Side-chain edits in a minibinder designed against the cell division protein ZapA

The target, ZapA from Pseudomonadota, had this sequence: MSEKGALTINLLGREFRVGCPEGEEQQLMASVEYLNRKLRETRDTGKVVGNERIALMVALNIAHEFLQRKPGDSGVDGTAIRRRIASMQENLEAALSADQENLF

The starting design, an 85-residue minibinder, had this sequence: MSEREEKKKQILKIFIQEIMELLMAIIEEYKKKKADDDDDDDDEEERHFYNLLIILFRLLYELTAEFIPEKMRRRIEEFLKEARS

This is the structural model for those sequences.
Amino acid sequence: MSEKGALTINLLGREFRVGCPEGEEQQLMASVEYLNRKLRETRDTGKVVGNERIALMVALNIAHEFLQRKPGDSGVDGTAIRRRIASMQENLEAALSADQENLF
Amino acid sequence: MSEREEKKKQILKIFIQEIMELLMAIIEEYKKKKADDDDDDDDEEERHFYNLLIILFRLLYELTAEFIPEKMRRRIEEFLKEARS
Repeated sequence: MSEKGALTINLLGREFRVGCPEGEEQQLMASVEYLNRKLRETRDTGKVVGNERIALMVALNIAHEFLQRKPGDSGVDGTAIRRRIASMQENLEAALSADQENLF
Repeated sequence: MSEREEKKKQILKIFIQEIMELLMAIIEEYKKKKADDDDDDDDEEERHFYNLLIILFRLLYELTAEFIPEKMRRRIEEFLKEARS
């Protein structure tokens, strides 16, 4: 059981139980608030419809942001990952824009 | 279901699988870097991003599991057990 140090959070109207080390509860809740803000902002643009697509767009944006904050040392194959993320973002935005008129 | 909607659903399935693979790769690389680090170069901001990606990965999986082949779902669930432990 993961009851010790677990928090209940809400994302897109769904409840999740996440583990939280002692003393990190405020940091975790700040991250959840940031995530909820990003999810809401993406939903409110009207460019994407559906919780799956909203979460996909936010996931790509956050992953891209994370990799950009550590560009100095490329001990990981970060260049290929960054290129893949950029390609996925472009393809997703193009597909979702077309869907707004023809689907959903 | 119209043929157009079916094609778009297939495209979405492929895209979901690629994103889930990408997120797992990023999380695994961060775990490897932290495990090999002798002076602990990661800061609190990097740790928060890692936690954020794990939470987002779980959210995304819960929303998209029906679009993911069972073989990949088993890999994802095993991956999540390791992250939770």

The site was largely helical, with strands along one edge. The binder's first helix lay against target residues Leu56, Leu60, Phe66, Ile85, Met88 and Leu92. Its second helix covered the target's Tyr34, Leu35 and Ile62 and reached the strands at Leu11 and Phe16. Charged target residues, including Arg14, Glu52, Arg69 and Arg84, bordered these nonpolar surfaces. All structures and binding effects described here were predicted, not measured. Each step altered the current lead, meaning the best design so far, which at first was the starting design.

In the first step, the L63Q variant was predicted to bind less tightly than the current lead. Binder Leu63 had rested against target Arg14, Asn51 and Glu52, and glutamine no longer reached Arg14. Even among polar neighbours, leucine may have been the better fit, since long charged side chains also offer nonpolar surface. The edit was dropped.

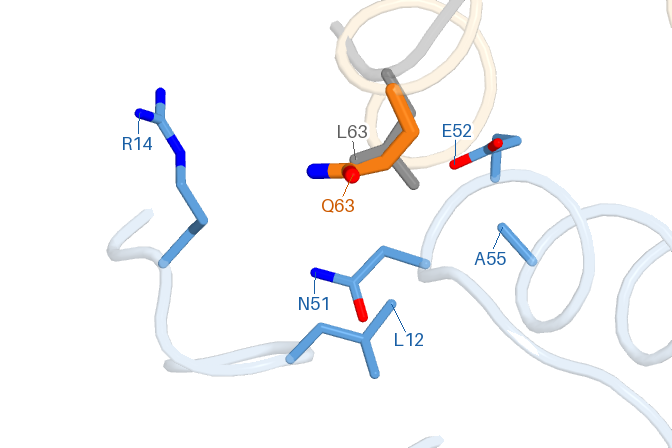
L63Q, with the old side chain in gray, the new one in orange, and target residues including Arg14, Asn51 and Glu52 in blue. In every panel, a dashed line is a polar contact in that particular model; a bond that most other predictions lack is treated as absent in the text.

Introducing L12F, E18L and I55A lowered predicted binding sharply, and the edits were discarded. The variant could not be placed reliably on the target, so its contacts were unknown. In the lead, binder Glu18 formed a salt bridge with target Arg84, binder Ile55 met target Leu35, and binder Leu12 only grazed the surface. Lost charge pairing, lost packing or added bulk could each have contributed.

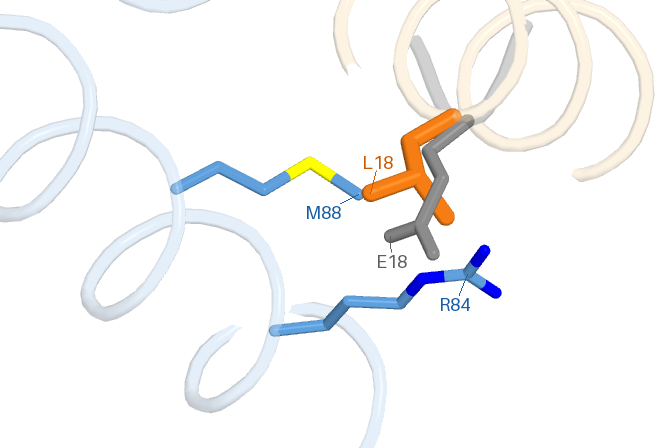
E18L laid onto the earlier design's pose, beside target Arg84 and Met88.

For F15A with E62I, the prediction was essentially no change from the current lead, which was retained. Alanine gave up binder Phe15's packing against target Met88 and Leu92, while isoleucine kept Glu62's contact with target Phe16. A new contact between binder Ile11 and target Ala95 may have compensated, but the tolerance for losing the ring was not clearly explained.

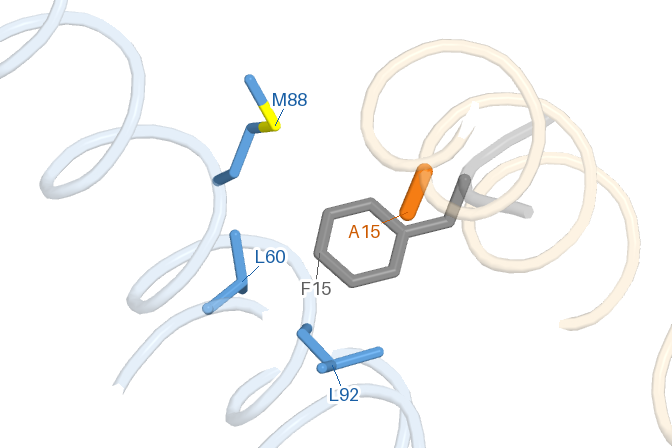
F15A beside target Leu60, Met88 and Leu92.

The next edit was L12Q, under which predicted binding held. Binder Leu12 had only brushed target Arg53 and Leu56, and glutamine found no stable partner, so there was apparently little to lose. The edit was not kept.

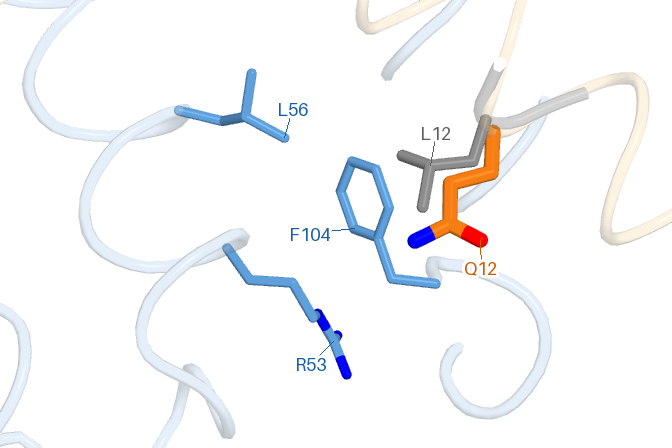
L12Q beside target Arg53, Leu56 and Phe104.

The variant carrying R4S, E44Q and I55T was expected to bind less tightly than the current lead and was set aside. Binder Arg4 and Glu44 had been marginal to the interface. Threonine at position 55 nearly lost touch with target Leu35, and binder Arg58 lost its hydrogen bond to the backbone of target Arg17. A smaller, polar residue on a nonpolar patch was a plausible cause, although I55T was not tested alone.

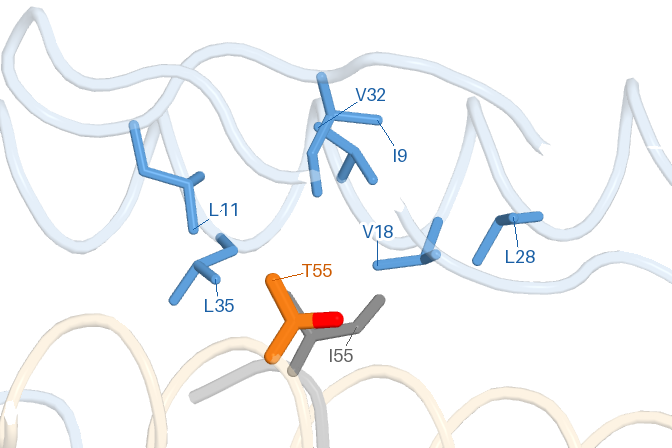
I55T among target residues including Ile9, Leu11, Val32 and Leu35.

Introducing E62N left predicted binding intact. Asparagine stayed against target Phe16, as the binder's glutamate had, and added a hydrogen bond to target Arg14. Such bonds often gain little because they replace bonds to water, which may have applied here. The lead was unchanged.

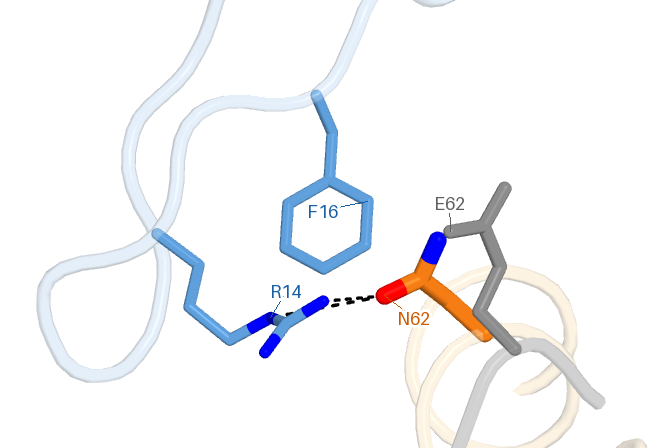
E62N beside target Arg14 and Phe16.

For K8M, E18R and F49L together, the computed result was a regression, and none was kept. The salt bridges from binder Lys8 to target Asp99 and from binder Glu18 to target Arg84 both disappeared, though the replacements still touched the target. Binder Leu49 retained target Phe66 and Arg69 but not Glu65. The lost charge pairs, and a new positive charge near target Arg84, offered a likely explanation.

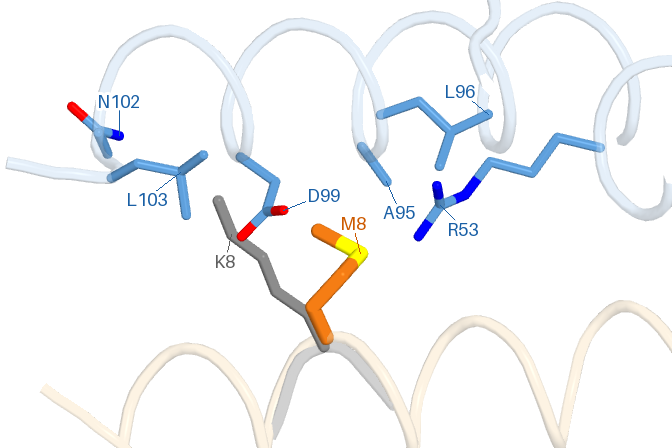
K8M near target Ala95, Asp99 and Leu103.

The following step paired E46Y with F49A, and modelled binding held. Binder position 46 exchanged its contacts with target Phe66 and Lys70 for packing and a backbone hydrogen bond at target Ser74. Binder Ala49 touched only target Phe66, which binder Leu52 now reached as well. Gains and losses may have cancelled, and the lead stayed as it was.

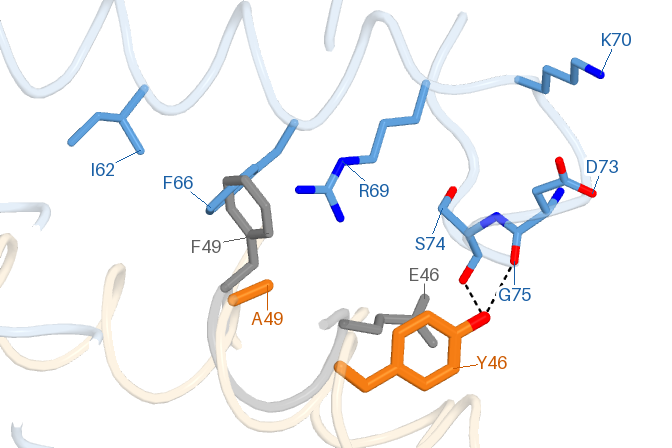
E46Y and F49A near target Phe66, Arg69, Lys70 and Ser74.

The L23K, E46M and R58F variant was predicted to bind far less tightly than the current lead and was rejected. No dependable bound arrangement emerged. Binder Leu23 had lain just within reach of target Ala59 and Ala63, so lysine may have brought a charge into nonpolar surroundings. Phenylalanine also could not reproduce the side-chain hydrogen bonding of binder Arg58, which had engaged the target's backbone at Arg17. The separate effects remained unresolved.

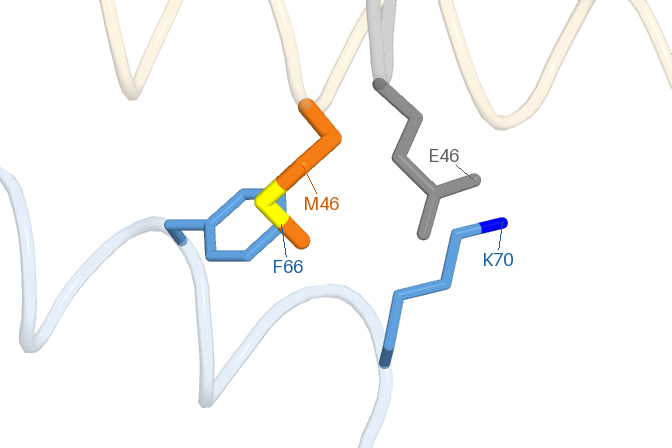
E46M laid onto the earlier design's pose, beside target Phe66 and Lys70.

Introducing R4S alone left computed binding much as it was, and the edit was not adopted. Binder Arg4 had scarcely reached target Asn102, and serine made no lasting contact. This suggested that the earlier loss with R4S, E44Q and I55T owed more to the other two edits.

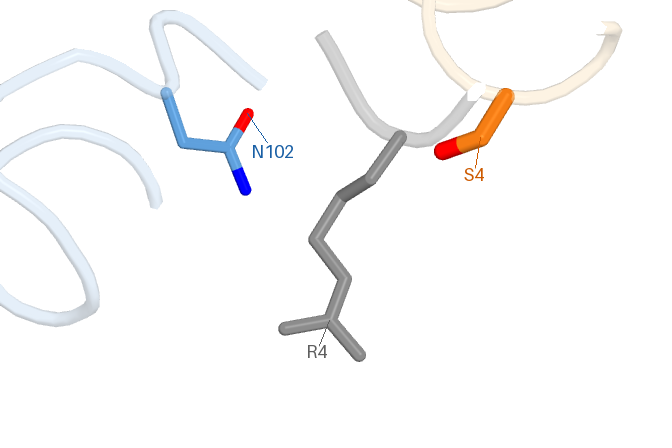
R4S beside target Asn102.

For E18M with E46P, the prediction was a decline from the current lead, which was retained. Binder Met18 kept the contact with target Met88 but lacked the salt bridge to target Arg84. Binder Pro46 lost target Phe66 and Lys70, and proline may also have disturbed the second helix. Either edit could have outweighed the new hydrogen bonds from binder Lys33 to the target backbone at Pro71 and Gly75.

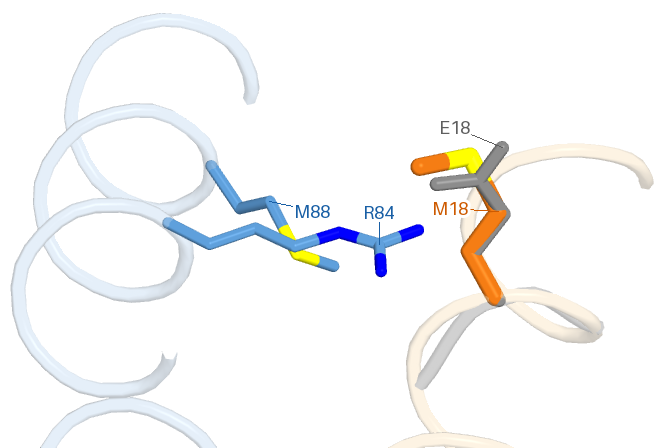
E18M beside target Arg84 and Met88.

Next came E29I, with which predicted binding held steady. The binder side chain moved its contact from target Val76 to Ile81, and binder Ile55 picked up target Ile9 and Leu11. Trading one nonpolar partner for another seemed to offer no net advantage, and the edit was left behind.

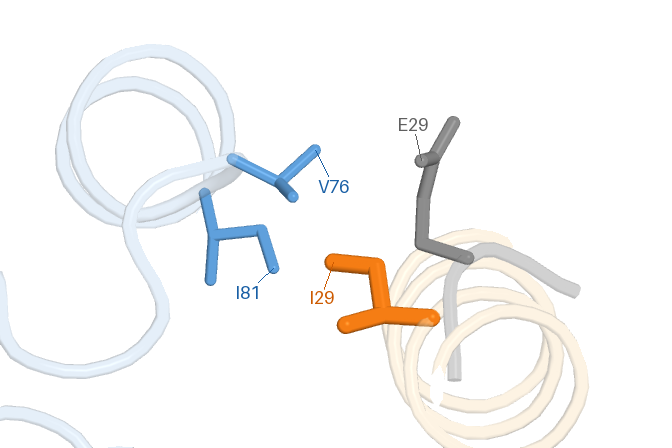
E29I beside target Val76 and Ile81.

The E46Y and L53F variant was expected to bind more tightly than the current lead, and it replaced that design. Binder Phe53 kept leucine's contacts with target Ala63 and Phe66 and extended to Ile62, whereas binder Tyr46 had no consistent partner. Elsewhere, binder Glu62 gained a salt bridge with target Arg14, and binder Leu12 met target Phe104. Fuller packing by the ring at position 53 was the more natural reading, though neither edit was tested alone.

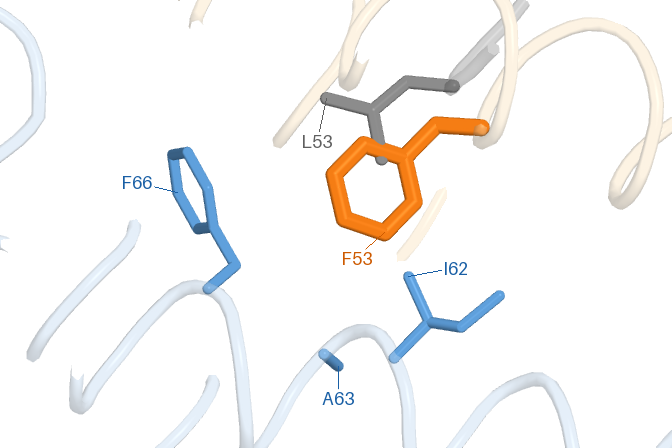
L53F beside target Ile62, Ala63 and Phe66.

Introducing E21Q into this lead left predicted binding intact. Binder Glu21 had hardly touched target Arg84, and glutamine formed a hydrogen bond with it. That bond may have added little because the arginine already had a partner in binder Glu18. The edit was not carried forward.

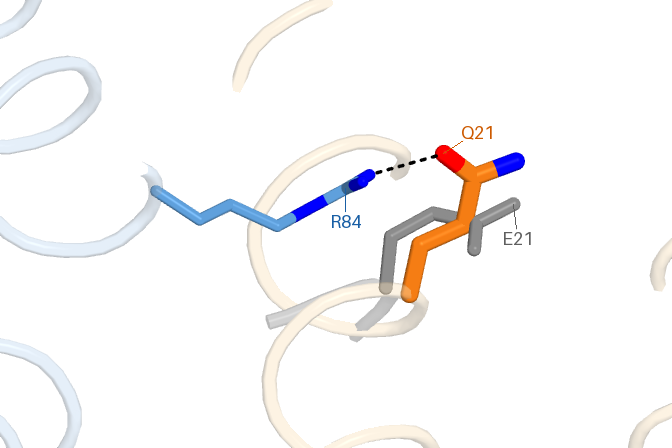
E21Q beside target Arg84.

For H48F, the computed result was an improvement, and the variant became the current lead. Binder His48 had by then lain against target Ser31 and Tyr34, with a hydrogen bond to the serine. Phenylalanine kept both neighbours, hydrogen-bonded to Ser31 through the backbone, and also reached target Ala30. This single edit suggested that a larger, less polar ring suited that face of the target helix.

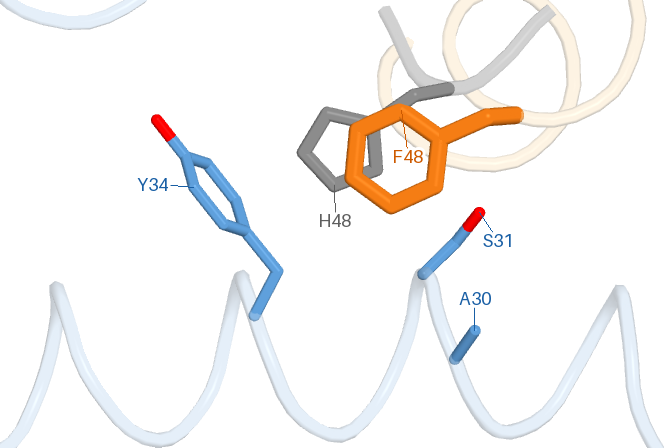
H48F beside target Ala30, Ser31 and Tyr34.

The next step combined I55L, L60I and E62D, and predicted binding improved, so all three entered the lead. Binder Leu55 met target Leu11, Ser31 and Val32 in place of Leu35. Binder Ile60 preserved the packing against target Ala55 and Leu56, and binder Asp62 preserved the salt bridge with target Arg14. Nearby, binder Leu59 gained target Leu12 and Ala55. Leucine's different branching at position 55 may have fitted better between the target's strand and helix, but the gain could be assigned only to the group.

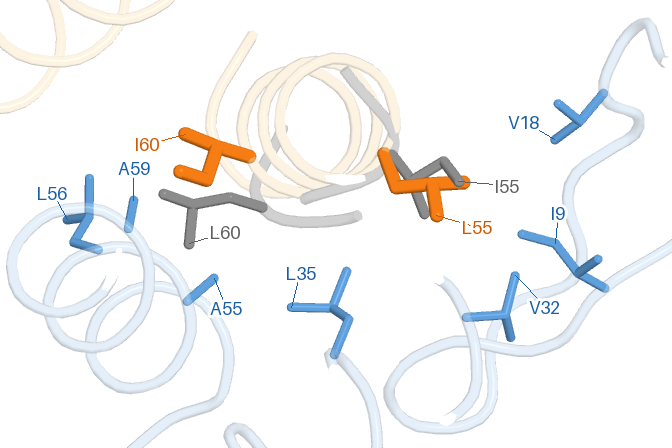
I55L and L60I among target residues including Val32, Leu35, Ala55 and Leu56.

The R84N variant was predicted to bind about as well as the current lead and was not retained. The binder's own Arg84, in its terminal loop, had made no persistent contact. Asparagine and the adjacent binder Ser85 formed backbone hydrogen bonds with target Lys4, which perhaps counted for little at a flexible chain end.

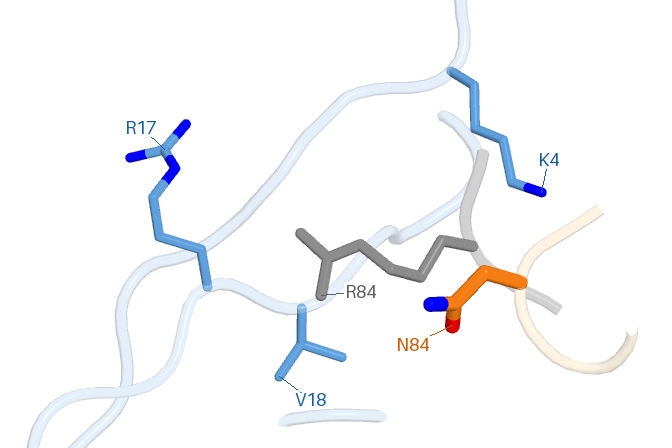
R84N near target Lys4, Arg17 and Val18.

Introducing F67Q made no appreciable difference to modelled binding. Binder Phe67 had lacked a regular partner, whereas glutamine hydrogen-bonded to target Glu52, which binder Thr64 now touched too. Another polar contact at the margin apparently brought no net benefit, and the lead stood.

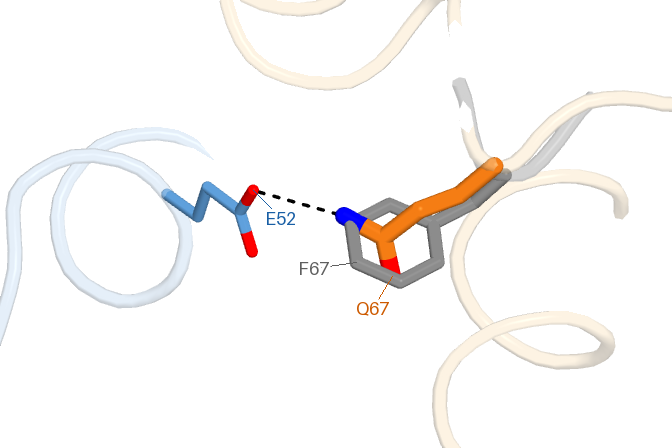
F67Q beside target Glu52.

For L22I, L59D and R84W together, the prediction was a regression, and the edits were dropped. Binder Ile22 broadened its contacts and binder Trp84 reached target Val18, but binder Asp59 lost leucine's packing against target Leu12, Leu39 and Ala55. It also paired with target Arg14 while binder Asp62 lost that salt bridge. Placing a charge in a nonpolar pocket was the likeliest cause, although the edit was not isolated.

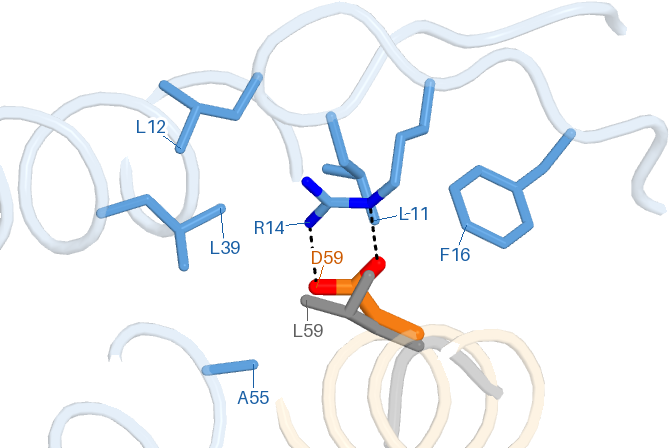
L59D among target Leu11, Leu12, Arg14, Phe16, Leu39 and Ala55.

The best design overall carried E46Y, H48F, L53F, I55L, L60I and E62D. It was predicted to bind far better than the starting design, and its interface was modelled with confidence. Its sequence was: MSEREEKKKQILKIFIQEIMELLMAIIEEYKKKKADDDDDDDDEEYRFFYNLFILLFRLIYDLTAEFIPEKMRRRIEEFLKEARS

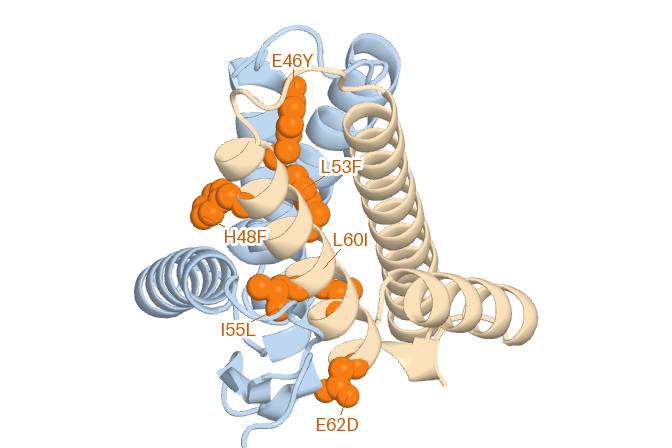
The whole final complex, with the target in pale blue, the binder in pale orange and the side chains that differ from the start as orange spheres.

Taken together, the predictions favored close nonpolar packing along the binder's second helix. The clearest evidence was for phenylalanine at binder position 48, against target Ala30, Ser31 and Tyr34. Combined edits also supported phenylalanine at 53, facing target Ile62, Ala63 and Phe66, and leucine at 55, between target Leu11 and Val32. Binder Leu52, Leu56, Leu59, Ile60 and Leu63 completed this surface. On the first helix, binder Phe15, Ile16, Ile19, Leu22 and Ile26 supplied further nonpolar contact, although Phe15, like Phe49 on the second helix, gave way to alanine without net cost in a paired edit.

At the margins, the predictions favored acidic binder residues opposite target arginines. Every variant that replaced binder Glu18, the partner of target Arg84, fared worse, though always alongside other edits. Binder Asp62 paired with target Arg14, but that position had tolerated uncharged residues in the starting design. Extra peripheral hydrogen bonds brought no predicted gain. The predictions argued against glutamine at binder position 63 and, less directly, against small or polar residues at 55, charges at 23 or 59, proline at 46, and loss of the hydrogen bond from binder Arg58 to the target backbone.